An arginine set among hydrophobic side chains is the most distinctive feature of this largely helical site on FliE, a flagellar hook-basal body protein from Verrucomicrobiota. The binder is an 88-residue miniprotein. All structures and changes in binding described here are computed, not measured.

Target sequence: MLEQADQIKQAISANDSLQTSQASATGEAGTSFANMLKSLAQDVSVKSAQAGEAVQGVLAGEGVPLHQAVIAAEEASVSFQLMVEVRNKLLESYQELMRMQV

Starting binder: MAKKLSKKERRLRLAEALMERFGVDEEGVVVALRFMRATYKALKGAGLEEYFPDPEEEEELFAESDEEFEKHEKEAKEFVRKLRRERR

Computed backbone of the complex, before any changes:
């Protein structure tokens, strides 16, 4: 629970700090942000697949311990929540721009 | 009077907001647009629309065929490229 909130806060803070520190070098800041988005999407995909495989291993009787499937599911959940928060931030920036123009 | 924005205009405004807020170039905007659409499709396909902050706007921006989204992506990339030339 608290680990998920900390990771979300760290990702948001790192993104804001990178944007601020790179104001004069916008191309480099854009590359870091784009790489972060790519890594996040890949992380969600990989961890979701790992969680699914671990759950299958438990259900199929392949000797996978139940706690391993629980841990894999928790890691996937953390990545998922981070993805949702980042998505919401991206959409929020657009919504704020639209409000100012109306 | 405020003009009613078309779907195309809304998508270009999204690209502009991404460029302005996050300091990305045209390639970074493309990455962000792909990220937002891919996650929209994943959430919608899983029945997790409760995570959308504005489901109607998400549908307006991303509920299109892959072919139409690809066209929109190219238009947004060119739009951002033009804005960057104007701003140097």
């Amino acid at each position: 629970m608290l680990e998920q909130a900390d990771q979300i806060k760290q990702a948001i803070s790192a993104n804001d700090s990178l944007q601020t520190s790179q104001a004069s070098a916008t191309g480099e800041a854009g590359t870091s942000f784009a790489n972060m988005l790519k890594s996040l999407a890949q992380d969600v995909s990989v961890k979701s697949a790992q969680a699914g495989e671990a759950v299958q291993g438990v259900l199929a009787g392949e000797g996978v311990p139940l706690h391993q499937a629980v841990i894999a599911a928790e890691e996937a959940s953390v990545s998922f929540q981070l993805m949702v928060e980042v998505r919401n931030k991206l959409l929020e920036s657009y919504q704020e721009l639209m409000r100012m123009q109306v | 009077m405020a003009k009613k924005l078309s779907k195309k205009e809304r998508r270009l405004r999204l690209a502009e907001a991404l460029m302005e807020r996050f300091g990305v170039d045209e390639e970074g905007v493309v990455v962000a647009l792909r990220f937002m659409r891919a996650t929209y499709k994943a959430l919608k396909g899983a029945g997790l629309e409760e995570y959308f902050p504005d489901p109607e706007e998400e549908e307006e921006l991303f509920a299109e065929s892959d072919e139409e989204f690809e066209k929109h992506e190219k238009e947004a990339k060119e739009f951002v490229r033009k804005l960057r030339r104007e701003r140097r």

That arginine is the target's R87. Each candidate carries one substitution in the binder and is compared with the baseline, meaning the best design so far.

M1S is worth a look, because it is predicted to improve binding. Neither methionine nor serine makes steady contact with the target from the binder's N-terminal loop, so the interface offers no explanation. S1 joins the baseline.

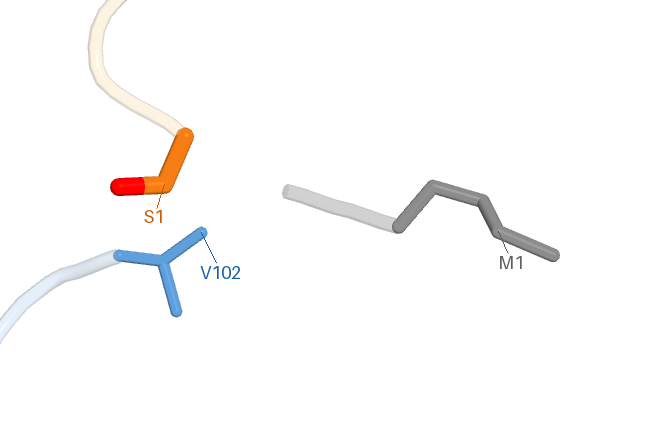
M1S near target V102, with the old side chain in gray, the new one in orange and target residues in blue. Each close-up shows one of several predicted models, with close polar atoms joined by dashes; the discussion ignores those that don't recur across predictions.

For E57G, the model expects binding to fall. E57, in the binder's third helix, hydrogen-bonds to target Y94 and rests against it. Glycine does neither, and binder R13 and E16 also lose contacts. The missing side chain and glycine's poor helix propensity may both matter.

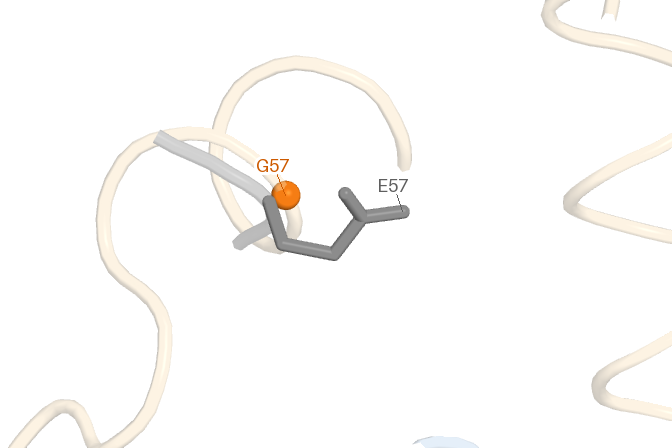
E57G, with no target residue close enough to draw.

A38L is predicted to be neutral for binding. Alanine in the second helix only grazes target L18 and S21, while leucine settles against target I12, N15 and L18 in a shifted pose. The extra contact brings no clear benefit, so the baseline keeps alanine.

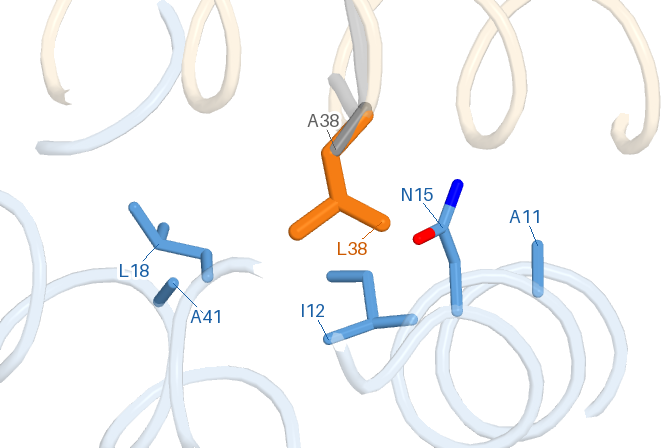
A38L beside target A11, I12, N15, L18 and A41.

With M36S in place, the binder is expected to hold the target less well. This second-helix position keeps its backbone hydrogen bond to target R87, but serine gives up methionine's packing against target L90 and L91, and the pose moves. A small polar group is probably poor cover for those leucines.

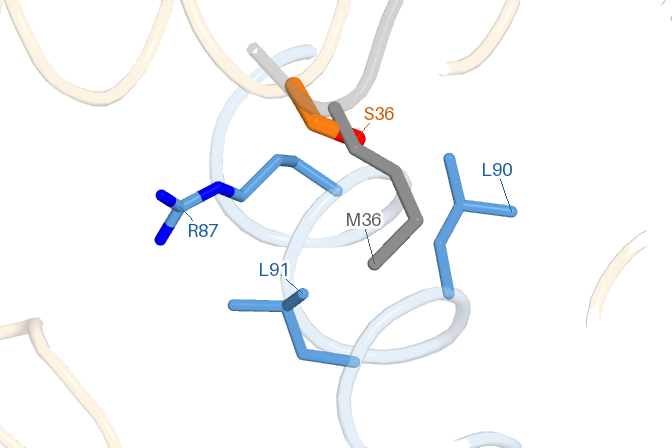
M36S with target R87, L90 and L91.

V30F deserves a look, because it is predicted to impair binding. Neither residue touches the target steadily from this spot in the second helix, and binder A32 actually gains contact with target F33. The contacts leave the decline unexplained.

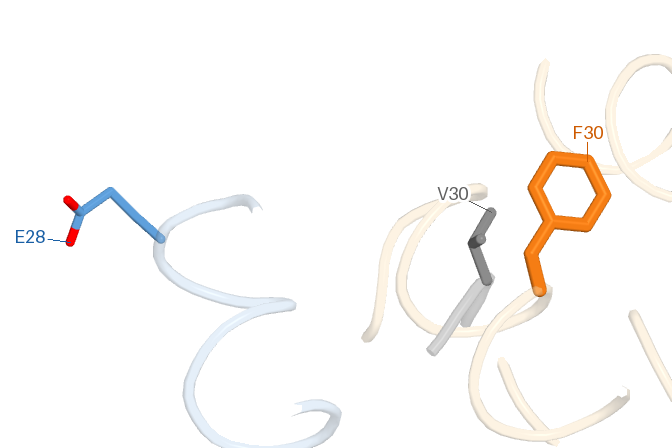
V30F near target E28.

For V24Q, the model expects binding to hold. Glutamine in this binder loop preserves valine's contact with target F33 and adds a hydrogen bond to target T31. An exposed hydrogen bond competes with water, which may be why it earns little. Valine stays.

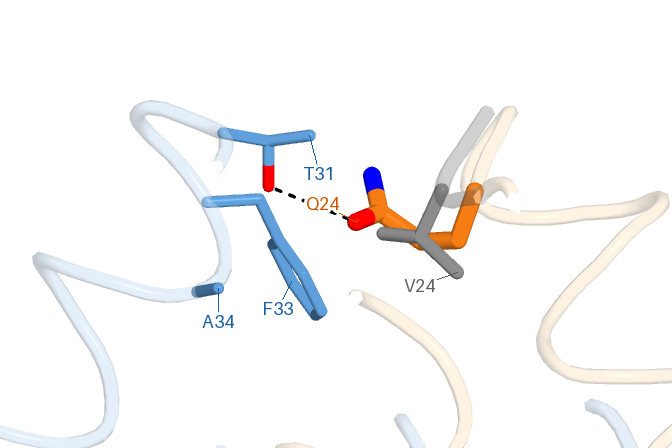
V24Q with target T31, F33 and A34.

A17Q comes out unfavorable for predicted binding. Alanine in the first helix nestles against target S93, Y94 and L97. Glutamine loses S93, the pose shifts, and binder R13 lets go of target Q101. The space seems too tight for a longer side chain.

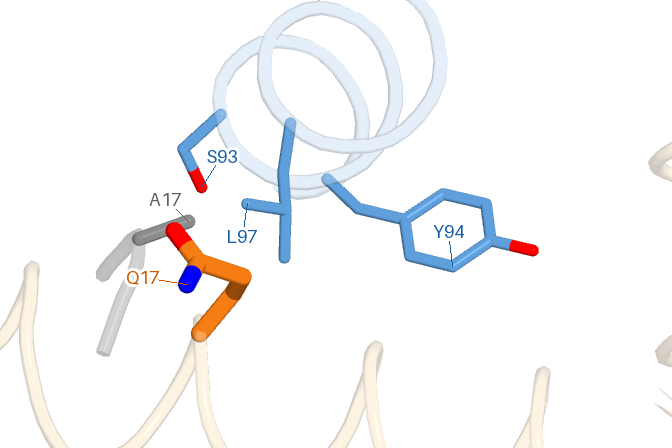
A17Q against target S93, Y94 and L97.

With L18R in place, the binder is predicted to bind worse. Leucine in the first helix lies against target L90, whereas arginine touches target S93 and forms a salt bridge with target E96. The pose changes, and binder L5 and R13 lose target M98. The new charge pair apparently cannot repay the lost hydrophobic packing.

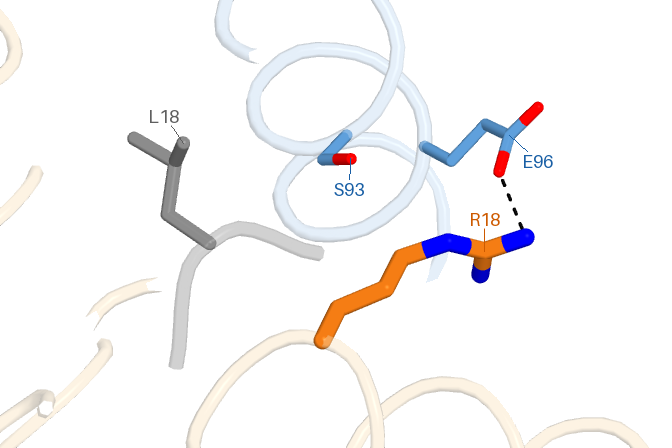
L18R with target S93 and E96.

V24Y is worth examining, because it is expected to weaken binding. Tyrosine touches target F33 just as valine does, while binder R13 stops packing against target Q101. Since glutamine is tolerated in this loop, the rigid ring may be the trouble, though the local contacts do not show why.

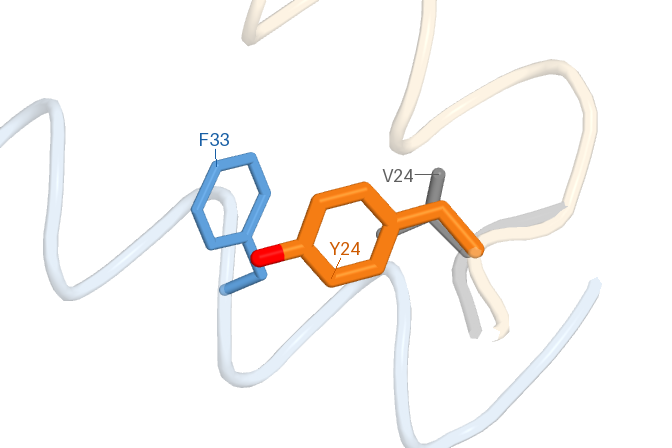
V24Y next to target F33.

For R21K, the model expects binding to stay about level. Both of these long, positive side chains reach from the first helix to touch target S93 and pair with target E96, so they look interchangeable. The baseline keeps arginine.

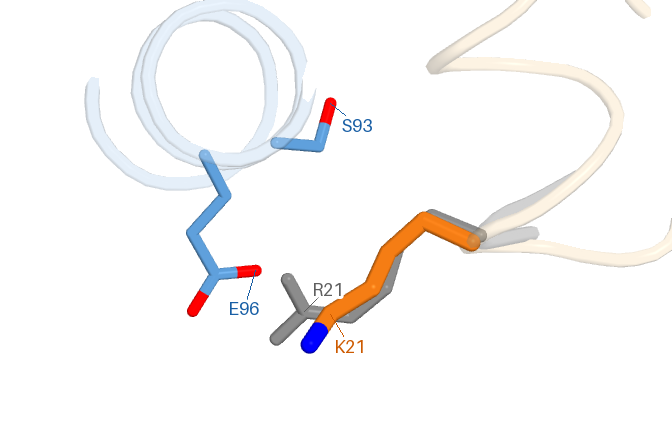
R21K with target S93 and E96.

E58A is predicted to be strongly unfavorable for binding. Glutamate in the third helix forms a salt bridge with target R87 and leans on target L91. With alanine, the binder cannot be placed reliably at all. A methyl group presumably offers too little to replace either interaction, but this candidate cannot say which matters more.

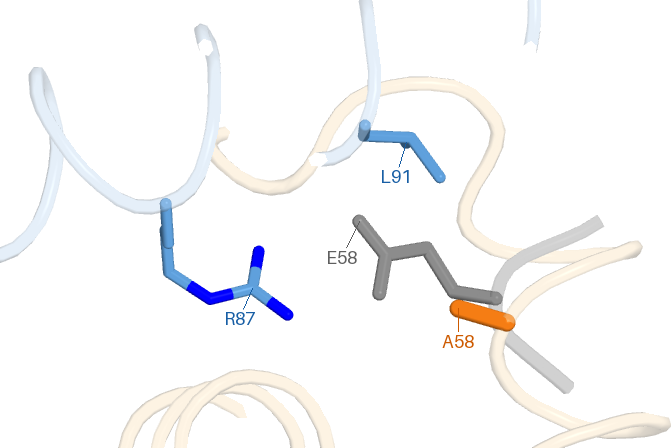
E58A laid onto the earlier pose, with target R87 and L91.

With R10F in place, the modelled binder binds far worse. Arginine in the first helix just brushes target Y94, and phenylalanine packs against it, while binder E16 loses target L97. These small changes do not account for so large a drop.

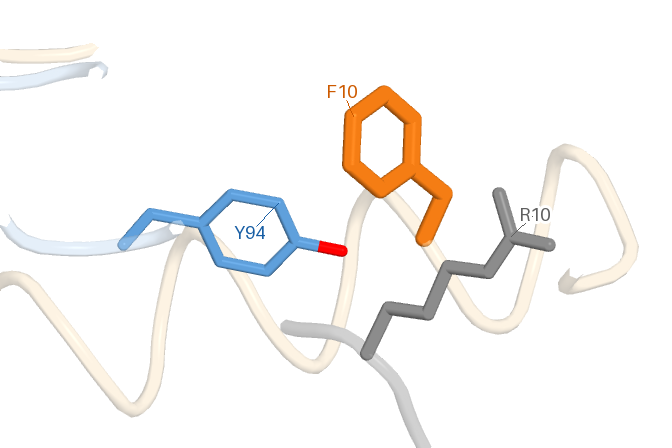
R10F beside target Y94.

E58V merits a look, because it is predicted to strengthen binding. Valine surrenders the salt bridge to target R87 but keeps target L91 and adds Y94. The pose adjusts: binder T39 and F52 gain target V84, and hydrogen bonds to R87 from binder M36 and T39 give way to one from the backbone of F52. Set beside alanine, this suggests that position 58 needs enough bulk to cover L91 more than it needs a charge. V58 joins S1 in the baseline.

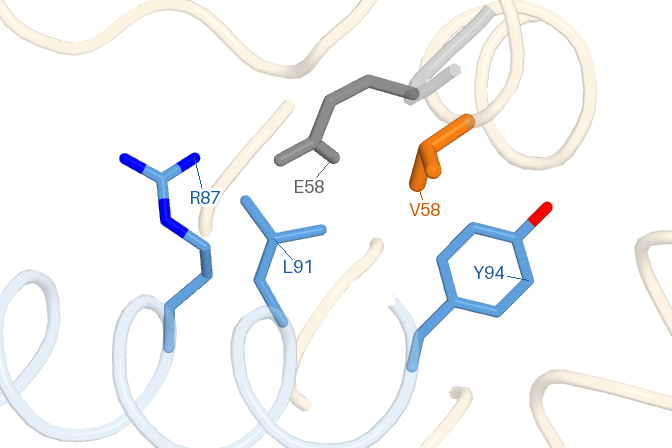
E58V with target R87, L91 and Y94.

For T39D, the model expects binding to fall sharply. Threonine in the second helix sits against target M83, V84 and R87. Aspartate gains a salt bridge with R87 but loses V84, and in the shifted pose binder D54 loses its own salt bridge to R87. The likely result is that the arginine merely trades partners while a charge lands in nonpolar surroundings.

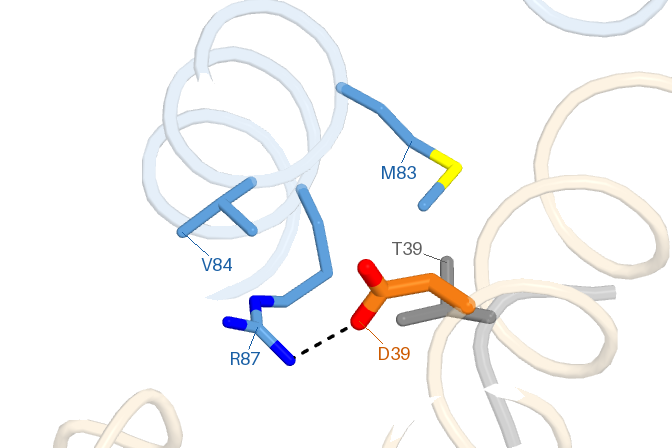
T39D with target M83, V84 and R87.

F35R is highly unfavorable for computed binding. Phenylalanine in the second helix nests among target L37, L40, M83, V86, R87 and L90, and with arginine no dependable pose emerges. Burying a positive charge in that oily pocket, next to R87, would probably be costly.

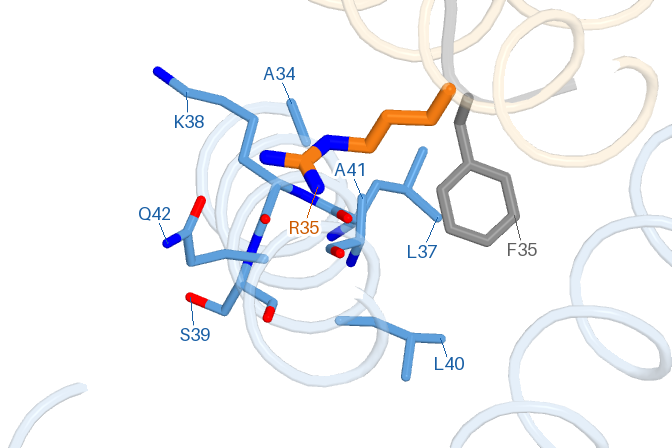
F35R laid onto the earlier pose, with target A34, L37, K38, L40 and A41.

With A38F in place, the binder is predicted to bind better. Alanine has no lasting contact in this baseline, while phenylalanine meets target I12, N15, L18, A41 and M83 and makes a backbone hydrogen bond to N15. Binder K41 also picks up N15. The ring's reach to A41 and M83 may be what leucine lacks, although leucine was tried on an earlier baseline. F38 is carried forward with S1 and V58.

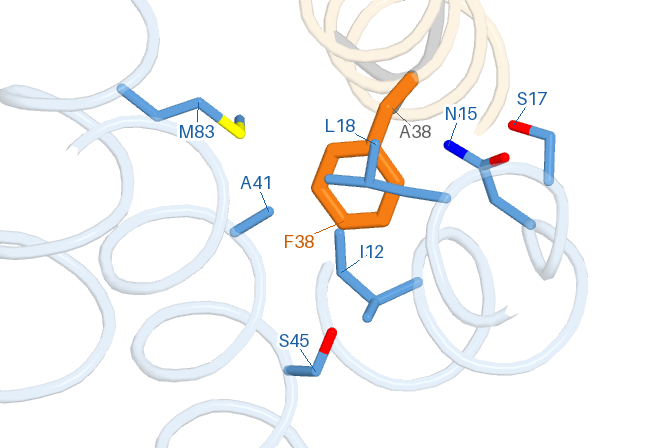
A38F among target I12, N15, L18, A41 and M83.

F35M is worth a look, because it is predicted to impair binding severely. Methionine retains target L37, V86 and R87 but loses the ring's contacts with L40, A41, M83 and L90. Hydrophobicity alone seems insufficient, and the pocket probably needs the breadth of an aromatic ring.

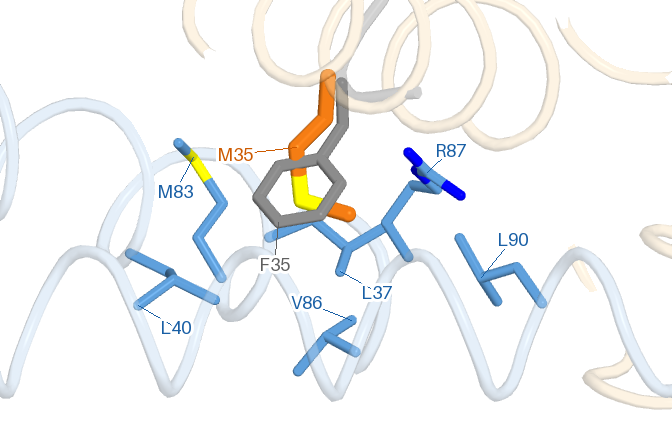
F35M with target L37, L40, M83, V86, R87 and L90.

For P55R, the model expects binding to drop. Proline in the loop before the third helix rests on target L91, while arginine finds no stable partner. Binder E57 regains target Y94, but binder F52 loses V84 and D54 loses its salt bridge to R87. Proline may hold the loop in shape for those neighbors.

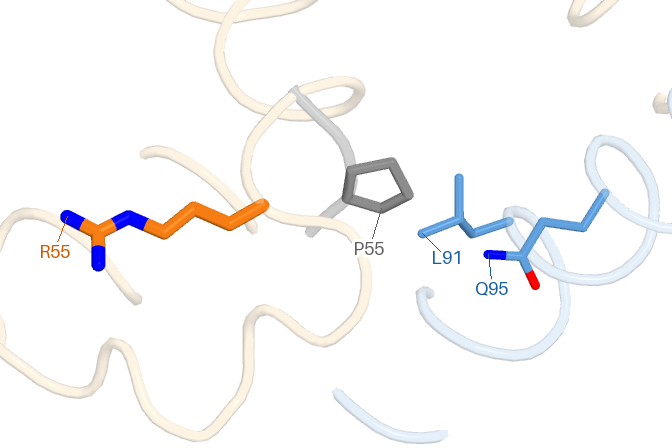
P55R near target L91 and Q95.

E16S is predicted to be unfavorable for binding. Glutamate in the first helix only skims target L97, and serine makes no steady contact. So faint a contact explains little, though serine's lower helix propensity could contribute.

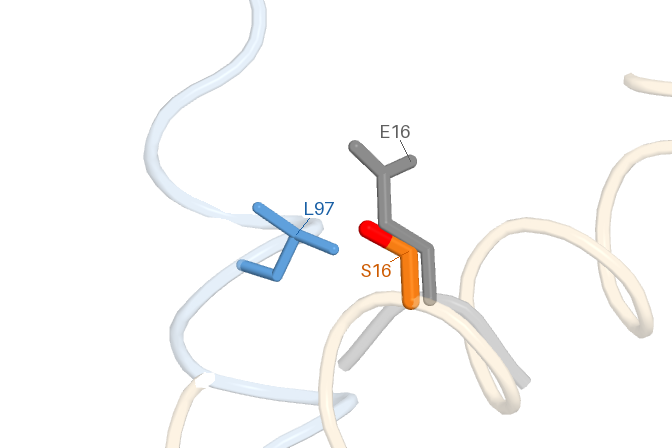
E16S near target L97.

The best design overall combines M1S, E58V and A38F. It is predicted to bind far better than the starting binder, with a confidently modelled interface.

Final binder: SAKKLSKKERRLRLAEALMERFGVDEEGVVVALRFMRFTYKALKGAGLEEYFPDPEEVEELFAESDEEFEKHEKEAKEFVRKLRRERR

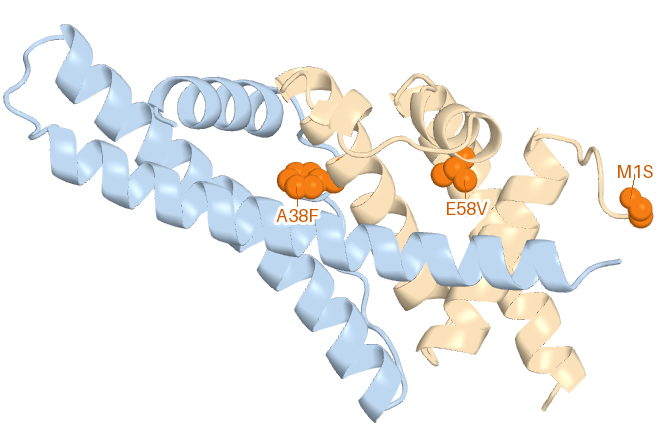
The final complex, with the target in pale blue, the binder in pale orange and the side chains that differ from the start as orange spheres.

For this target, the predictions favor well-fitted hydrophobic packing, centered on the binder's second helix. That means phenylalanine at binder position 35 for the pocket lined by target L37, L40, M83, V86 and L90, and another at 38 to span target I12, N15, L18, A41 and M83. Binder L18, M36, P55 and V58 supply nonpolar cover for target L90, L91 and Y94. Position 17 is best left small, and 39 does better with threonine than aspartate. Target R87 can pair with D54 from a binder loop, while the edge is more forgiving, accepting lysine at binder position 21 or glutamine at 24.

The predictions argue against shrinking the side chains at binder positions 16, 35, 36 and 57, reducing 58 to alanine, or adding aromatic rings at 10, 24 and 30. They also disfavor charges at 18, 35, 39 and 55, even where a new salt bridge forms in exchange for the packing.